The target is a bacterial transcriptional regulator of the MerR family: MTIGELAKAAGVRISTLRFYERRGLLKPASRSRAGYRRFTEDDAARVRFLRRAQELGFSLEELGMMLALSQRRTVRAGDIAHVGKQKLSEIDERIADLRRVRRALSGLLAAQCIDPNEPCRIVAALADRPARASD

The starting design is a helical minibinder of 84 residues: MSEEVKKLKEEVIKRLEEVKNEAIEMEKKSKNPGLIKVYEFLPAMLEFIKVETRKDPEVTEEDLEETNELLDFVEKFLERQRNQ

This is the structural model for those sequences.
């Protein structure tokens, strides 16, 4: 497929694909007789992965190191799996922290806002608090 | 590549597809906006790993074992989300 067809298949702009190419994250599978870049459906899977990983918080340097670990520029599935597992572990820890906060707040709210004519003091107190510093 | 590694490769590819589909189903059911990016990422990651595994004639048993460990982790993650 052409670079324009790849952009549509992966749901990205052509400028994003050119950026990935300049960074060594994407390489055409071949070139046409006229020298145009040719890509495959496998390249679309790579581009979708790169875009979602960036949105999740992977840096371009992390992605570049993972995808270029071999000097042959061949991606190993085991390397991707290893980094993915580490990122999911980080996400699990953040979810656990947020669940602890939610459980504490649910306990405060269950102690109750009974009077509909008065502001809920628990809600008012939470609205006045800065972000928790204890992390 | 040994016949044992070829069998493991095909089993891992099949498992990658199954867990990817499980993640897609969780995305459809999830109403948690804090996890939207995770549910979009998981299928994309697993599809990419499947593609790279399928096309690599030099995939090792170590690569396949690391992939299975990821899949165990993803399945545990998805199971925890169902219990909310």
């Amino acid at each position: 497929m052409t670079i324009g067809e790849l952009a549509k298949a992966a749901g990205v702009r052509i400028s994003t694909l050119r950026f990935y190419e300049r960074r060594g994250l994407l390489k055409p599978a071949s070139r046409s007789r006229a020298g145009y870049r040719r890509f495959t459906e496998d390249d679309a899977a790579r581009v979708r992965f790169l875009r979602r990983a960036q949105e999740l918080g992977f840096s371009l340097e992390e992605l570049g190191m993972m995808l270029a670990l071999s000097q042959r520029r061949t991606v190993r599935a085991g390397d991707i799996a290893h980094v993915g597992k580490q990122k999911l572990s980080e996400i699990d820890e953040r979810i656990a922290d947020l669940r602890r906060v939610r459980r504490a707040l649910s306990g405060l709210l269950a102690a109750q806002c009974i009077d509909p004519n008065e502001p809920c003091r628990i809600v008012a107190a939470l609205a006045d608090r800065p972000a928790r510093a204890s992390d | 590549m040994s016949e044992e590694v070829k069998k493991l490769k095909e089993e891992v590819i099949k498992r990658l597809e199954e867990v990817k589909n499980e993640a897609i189903e969780m995305e459809k059911k999830s109403k948690n906006p804090g996890l939207i990016k995770v549910y979009e990422f998981l299928p994309a990651m697993l599809e990419f790993i499947k593609v790279e595994t399928r096309k690599d004639p030099e995939v090792t048993e170590e690569d396949l074992e690391e992939t299975n460990e990821l899949l165990d982790f993803v399945e545990k993650f998805l199971e925890r989300q169902r219990n909310q």

The site is mostly helical, with a hydrophobic core that includes target Phe49, Leu56, Phe58, Ile80 and Leu88, accompanied by charged target residues such as Asp42, Arg52, Glu55, Lys85 and Asp92. The binder's second helix supplies mainly nonpolar contacts, while its third mixes packing with salt bridges. All structures and effects on binding described here are computed, not measured. Each variant is built on the best design so far, the incumbent, and compared with it.

The first variant swaps Met45 to Val and Phe48 to Tyr, and its predicted bond with the target is far weaker than the starting design's. Both original side chains rest against target Phe49, and Phe48 also reaches target Arg46, Leu67, Val75 and Ile80. The variant cannot be placed reliably on the target, so there are no new contacts to show which swap is responsible.

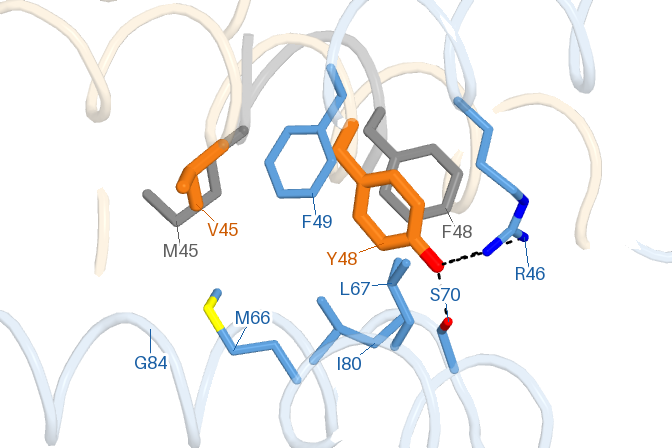
Met45 to Val and Phe48 to Tyr, with old side chains gray, new ones orange, and target residues including Arg46, Phe49 and Ile80 blue. These views use one predicted model apiece and draw its polar contacts as dashes; the text goes by what most predictions agree on, which may be fewer bonds.

With Glu40 to Leu and Met45 to Val, the design is predicted to bind far worse. The swaps remove a salt bridge to target Arg52 and shorten the side chain facing target Phe49, and no trustworthy complex emerges. Val45 is common to both losses so far, suggesting that a short, branched residue replaces flexible methionine poorly, though it is not tested alone.

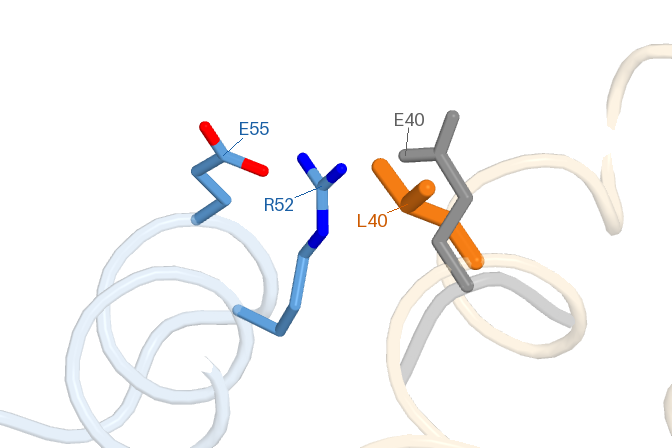
Glu40 to Leu, overlaid on the earlier pose, beside target Arg52 and Glu55.

Swapping Ile49 to Phe and Glu66 to Asp makes modelled recognition much poorer. Ile49 fits against target Ile80 and Ala81, while Glu66 hydrogen-bonds to target His82 and pairs with target Lys85. The ring may be too bulky and the aspartate too short, but the variant's placement is too uncertain to tell.

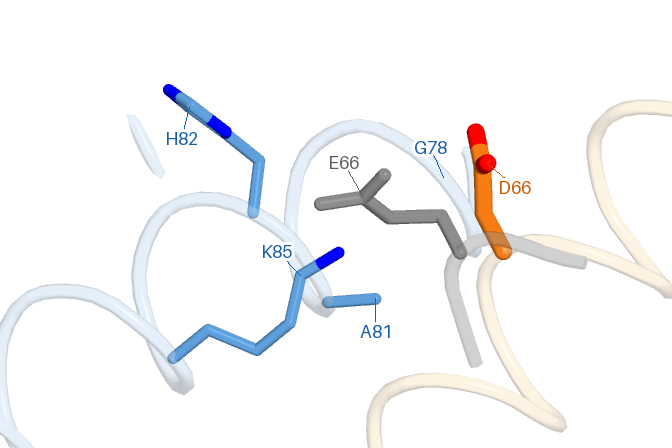
Glu66 to Asp near target Gly78, Ala81, His82 and Lys85.

For Phe48 to Tyr with Glu52 to Ile, predicted affinity goes up. The tyrosine keeps the packing against target Arg46, Phe49 and Ile80, exchanges target Leu67 and Val75 for Ala45, and adds a hydrogen bond to target Arg46. Where Glu52 meets only target Val75, isoleucine covers target Val75, Arg76 and Ala77. Elsewhere, binder Lys55 gains contact with target Asp42, and binder Asp63 bonds to the backbone of target Gly78. Either the hydroxyl or the broader nonpolar surface could account for the gain, and both swaps pass into the new incumbent.

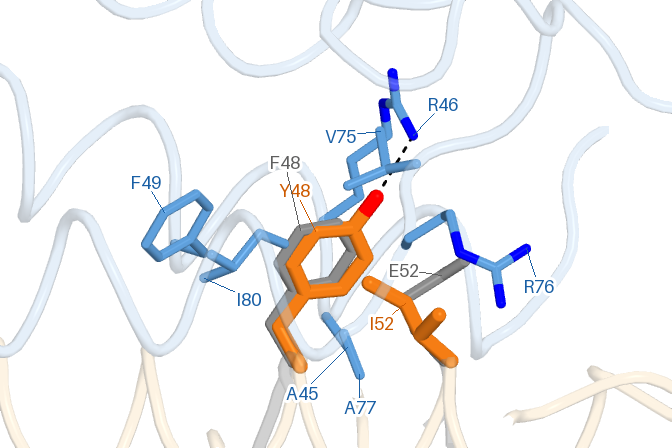
Phe48 to Tyr and Glu52 to Ile with target Arg46, Phe49, Val75, Arg76 and Ala77.

Together, Met45 to Lys, Val59 to Asp and Leu70 to Glu appear to compromise computed binding severely, leaving no dependable pose. Val59 only grazes target Arg76, but Met45 lies against target Phe49, and Leu70 against target Ala81 and Lys85. Burying charges at these two packing positions is a plausible cost.

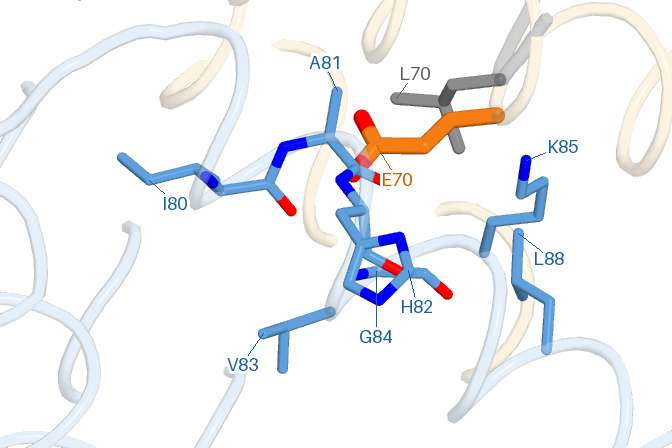
Leu70 to Glu, overlaid on the earlier pose, near target Ala81, Lys85 and Leu88.

In the variant combining Tyr48 to Leu, Ile52 to Val and Thr53 to Tyr, the predicted bond is stronger than the incumbent's. Leucine gives up the hydrogen bond but still touches target Arg46, Phe49 and Ile80, and valine retains isoleucine's partners. Tyr53 settles against target Ala77, which threonine scarcely reaches, while binder Glu66 slips off target Ala81. The added ring may supply the gain, although nothing isolates it. All three swaps are carried forward.

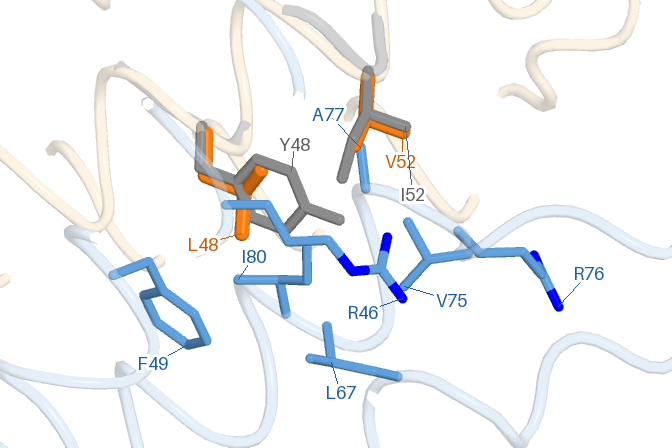
Tyr48 to Leu and Ile52 to Val with target Arg46, Phe49, Val75, Ala77 and Ile80.

A variant with Phe41 to Trp, Ile49 to Tyr and Phe73 to Asn binds far worse, according to the prediction, and finds no convincing position. Phe41 nests among target Phe49, Arg52, Ala53, Leu56 and Phe58, and Phe73 spans target Lys85, Leu88 and Ser89. Enlarging two packed side chains while making another small and polar probably spoils the fit.

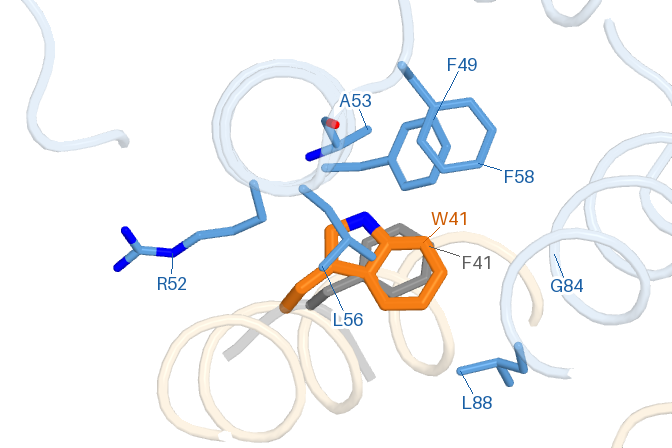
Phe41 to Trp, overlaid on the earlier pose, among target Phe49, Ala53, Leu56 and Phe58.

With Glu40 to Asp and Arg80 to Lys, modelled recognition is poorer. Both swaps preserve charge, yet both lose a salt bridge. Asp40 still touches target Arg52 without pairing with it, and stays close to the like charge of target Glu55. Lys80 hardly reaches target Asp92. Charge seems to help only when length and geometry deliver it to a partner.

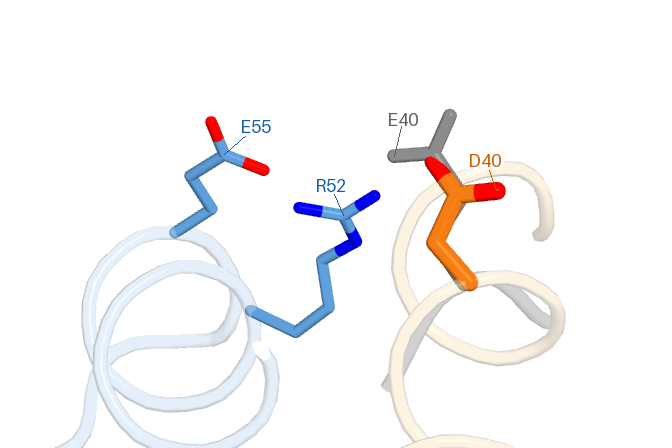
Glu40 to Asp beside target Arg52 and Glu55.

For Ala44 to Val, Glu66 to Phe and Phe73 to Leu, predicted affinity falls sharply, and the binding mode is unresolved. Phenylalanine cannot reproduce the polar bonds from Glu66 to target His82 and Lys85. Extra bulk against target Arg52 and a smaller surface against target Leu88 may add to the loss.

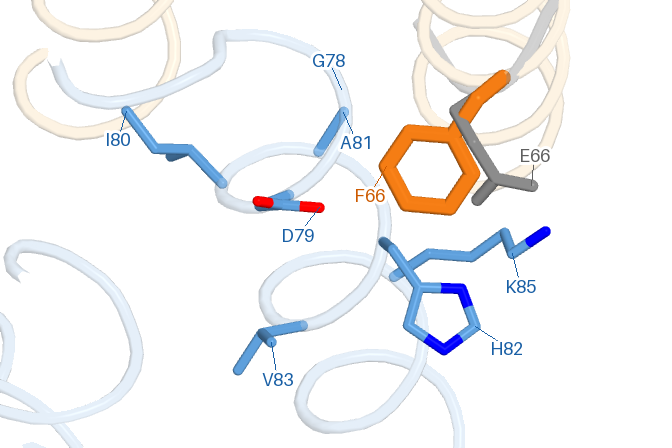
Glu66 to Phe, overlaid on the earlier pose, near target Gly78, His82 and Lys85.

Phe41 to Leu with Asp63 to Glu appears to weaken computed binding greatly. Leucine may underfill the hydrophobic pocket around binder Phe41. Asp63 pairs with target Arg76 and bonds to the backbone of target Gly78, an arrangement that an extra methylene could upset. No reliable structure is available to check either idea.

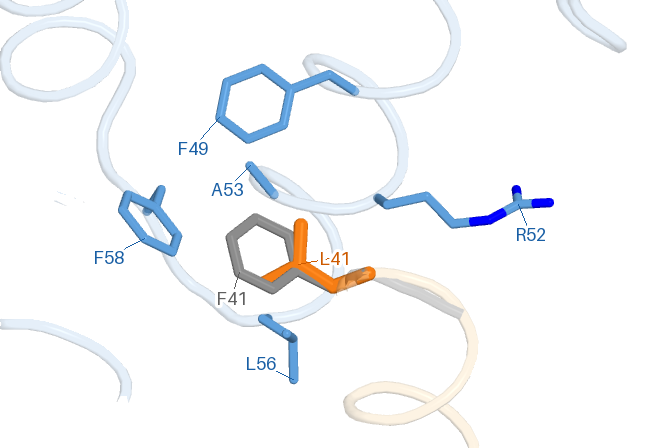
Phe41 to Leu among target Phe49, Arg52, Ala53, Leu56 and Phe58.

In the Leu42 to Phe and Asp63 to Tyr variant, the expected bond is far weaker, with no settled pose. Tyrosine removes the charge that pairs with target Arg76, and phenylalanine may crowd the spot where Leu42 meets target Leu88.

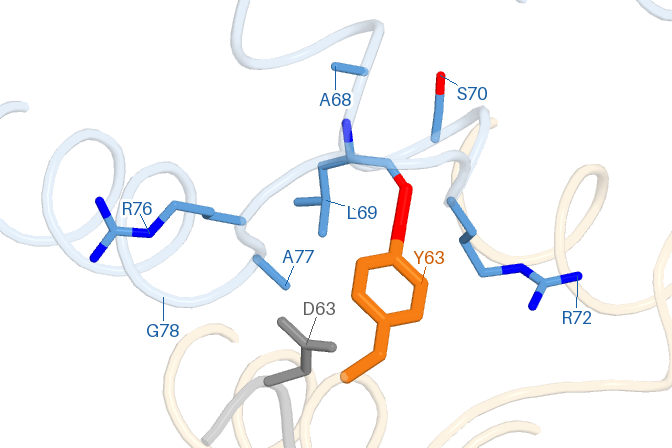
Asp63 to Tyr with target Arg72, Arg76, Ala77 and Gly78.

The variant carrying Ala44 to Gly, Val52 to Gln and Glu69 to Gln is predicted to bind far worse. Glycine loses alanine's packing against target Arg52 and may loosen the helix. Gln52 hydrogen-bonds to the backbone of target Val75 and touches target Ala77 and Ile80, but leaves target Arg76. Gln69 reduces a salt bridge with target Lys85 to a hydrogen bond. Neighbouring contacts shift too: binder Phe41 parts from target Arg52, and binder Leu48 trades target Ile80 for Leu67.

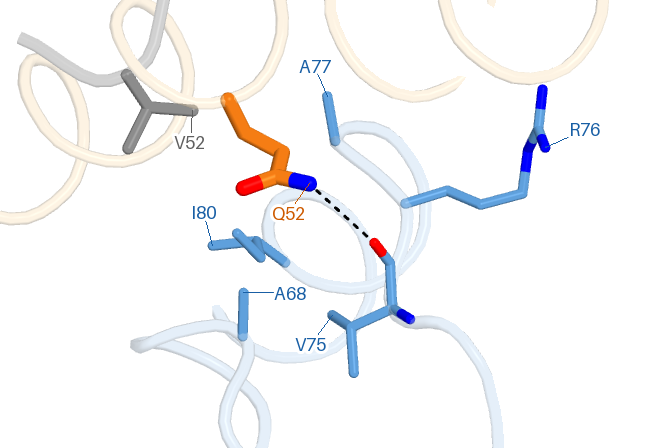
Val52 to Gln near target Val75, Arg76, Ala77 and Ile80.

With Ala44 to Asp, Val51 to Thr and Val52 to Glu, modelled recognition is much poorer. Asp44 gains a salt bridge to target Arg52, but Thr51 loses valine's contact with target Asp42, and Glu52 misses target Arg76. The hydrogen bond from binder Asp63 to target Gly78 also goes. A new ion pair apparently cannot repay these scattered losses.

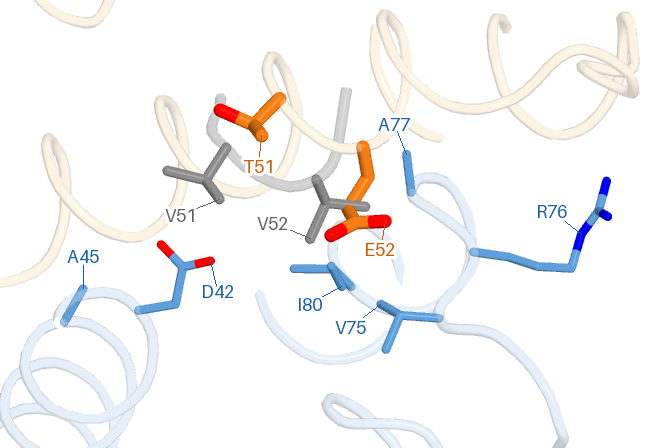
Val52 to Glu and Val51 to Thr with target Asp42, Val75, Arg76 and Ala77.

For Leu42 to Ala, Val52 to Arg and Glu66 to Tyr, predicted affinity drops steeply, and no credible complex forms. Likely costs include lost packing against target Leu88, a positive charge beside target Arg76, and removal of the salt bridge to target Lys85.

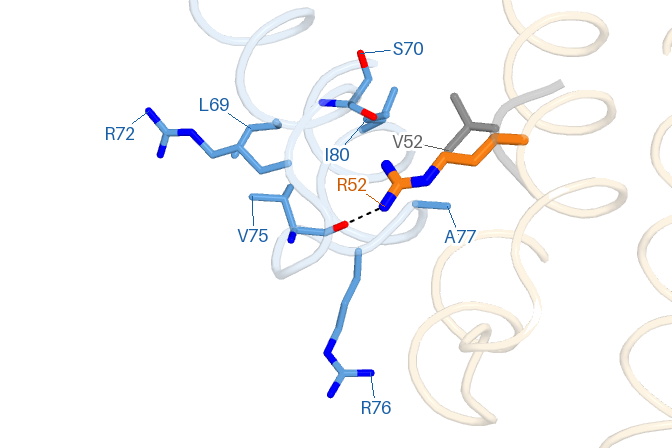
Val52 to Arg near target Arg72, Val75, Arg76 and Ala77.

Glu40 to Arg with Val52 to Gln appears to compromise computed binding. Arg40 still lies against target Arg52, but like charges now replace an ion pair. Gln52 keeps target Val75 and Ala77 while losing Arg76, and binder Lys55 loses its salt bridge to target Asp42. Repulsion and reduced contact may both contribute.

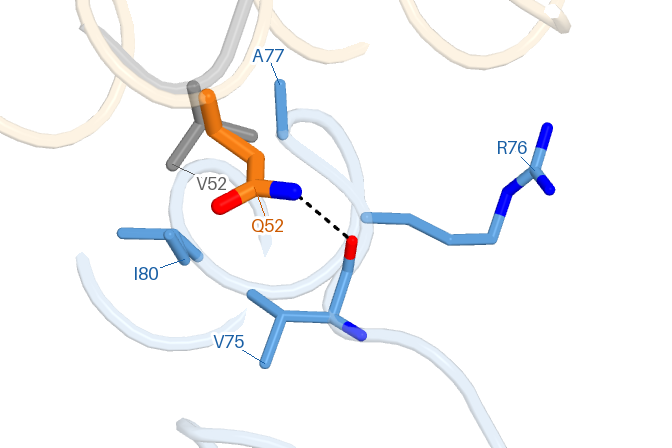
Val52 to Gln beside target Val75, Arg76, Ala77 and Ile80.

In the Ala44 to Trp and Lys55 to Tyr variant, the predicted bond is far weaker and the pose indeterminate. Tryptophan probably needs more room than alanine has against target Arg52, and tyrosine cannot maintain lysine's ion pair with target Asp42.

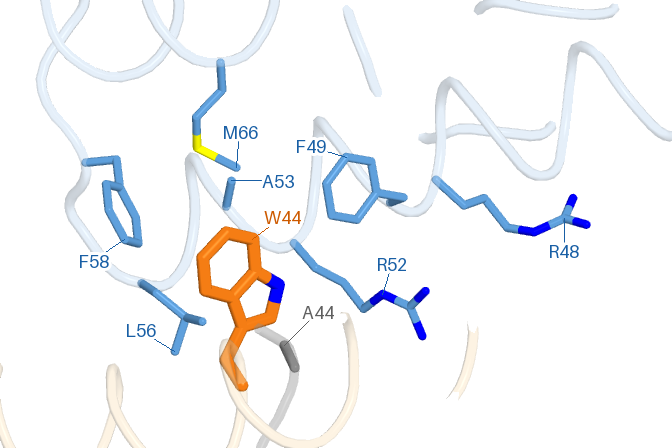
Ala44 to Trp among target Arg48, Phe49, Arg52 and Leu56.

The variant with Glu40 to Leu and Leu48 to Tyr is predicted to bind better than the incumbent, and replaces it. Leu40 keeps the packing against target Arg52, giving up the salt bridge but also removing a negative charge near target Glu55. Tyr48 restores contact with target Ala45 and the hydrogen bond to target Arg46, while binder Met45 loses touch with target Gly84. The two swaps' contributions cannot be separated. Both, however, fare badly when paired with Val45, which strengthens the suspicion against that valine.

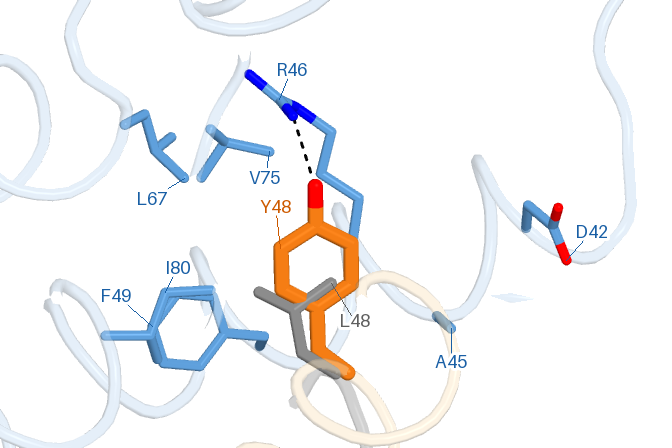
Leu48 to Tyr with target Ala45, Arg46, Phe49 and Ile80.

This is the best design overall, predicted to bind far better than the start. It carries Glu40 to Leu, Phe48 to Tyr, Glu52 to Val and Thr53 to Tyr: MSEEVKKLKEEVIKRLEEVKNEAIEMEKKSKNPGLIKVYLFLPAMLEYIKVVYRKDPEVTEEDLEETNELLDFVEKFLERQRNQ

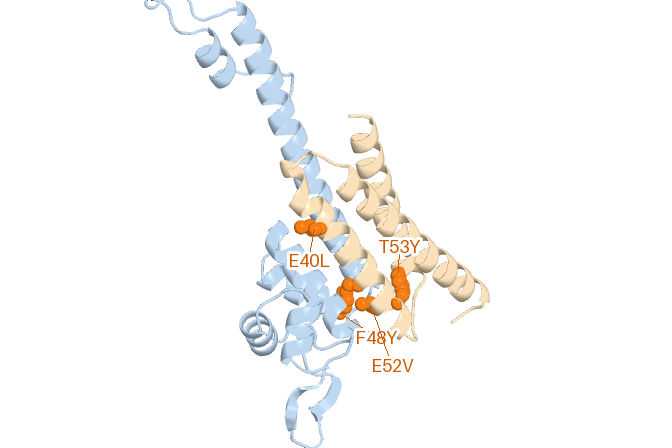
The final complex, with the target pale blue, the binder pale orange, and side chains that differ from the start as orange spheres.

The predictions favor a largely nonpolar face on the binder's second helix, closely matched to the target in size. Phe41 fills the pocket lined by target Phe49, Leu56 and Phe58, supported by binder Leu42, Met45, Ile49 and a small Ala44. Binder position 48 accommodates leucine or tyrosine, with tyrosine adding a hydrogen bond to target Arg46. The surface from target Val75 to Ala77 suits valine or isoleucine at binder position 52, with Tyr53 alongside, and leucine serves at binder position 40 without a salt bridge.

Around this face, the favored designs keep binder Leu70 and Phe73 for packing and retain a set of polar partners: Lys55 for target Asp42, Asp63 for target Arg76 and Gly78, Glu66 for target His82, Glu69 for target Lys85, and Arg80 for target Asp92. The predictions disfavor resizing the binder's core side chains, placing charge at its positions 45 or 70, making its position 52 polar, and altering those polar partners, even conservatively. Because every variant combines swaps, each of these preferences remains an inference.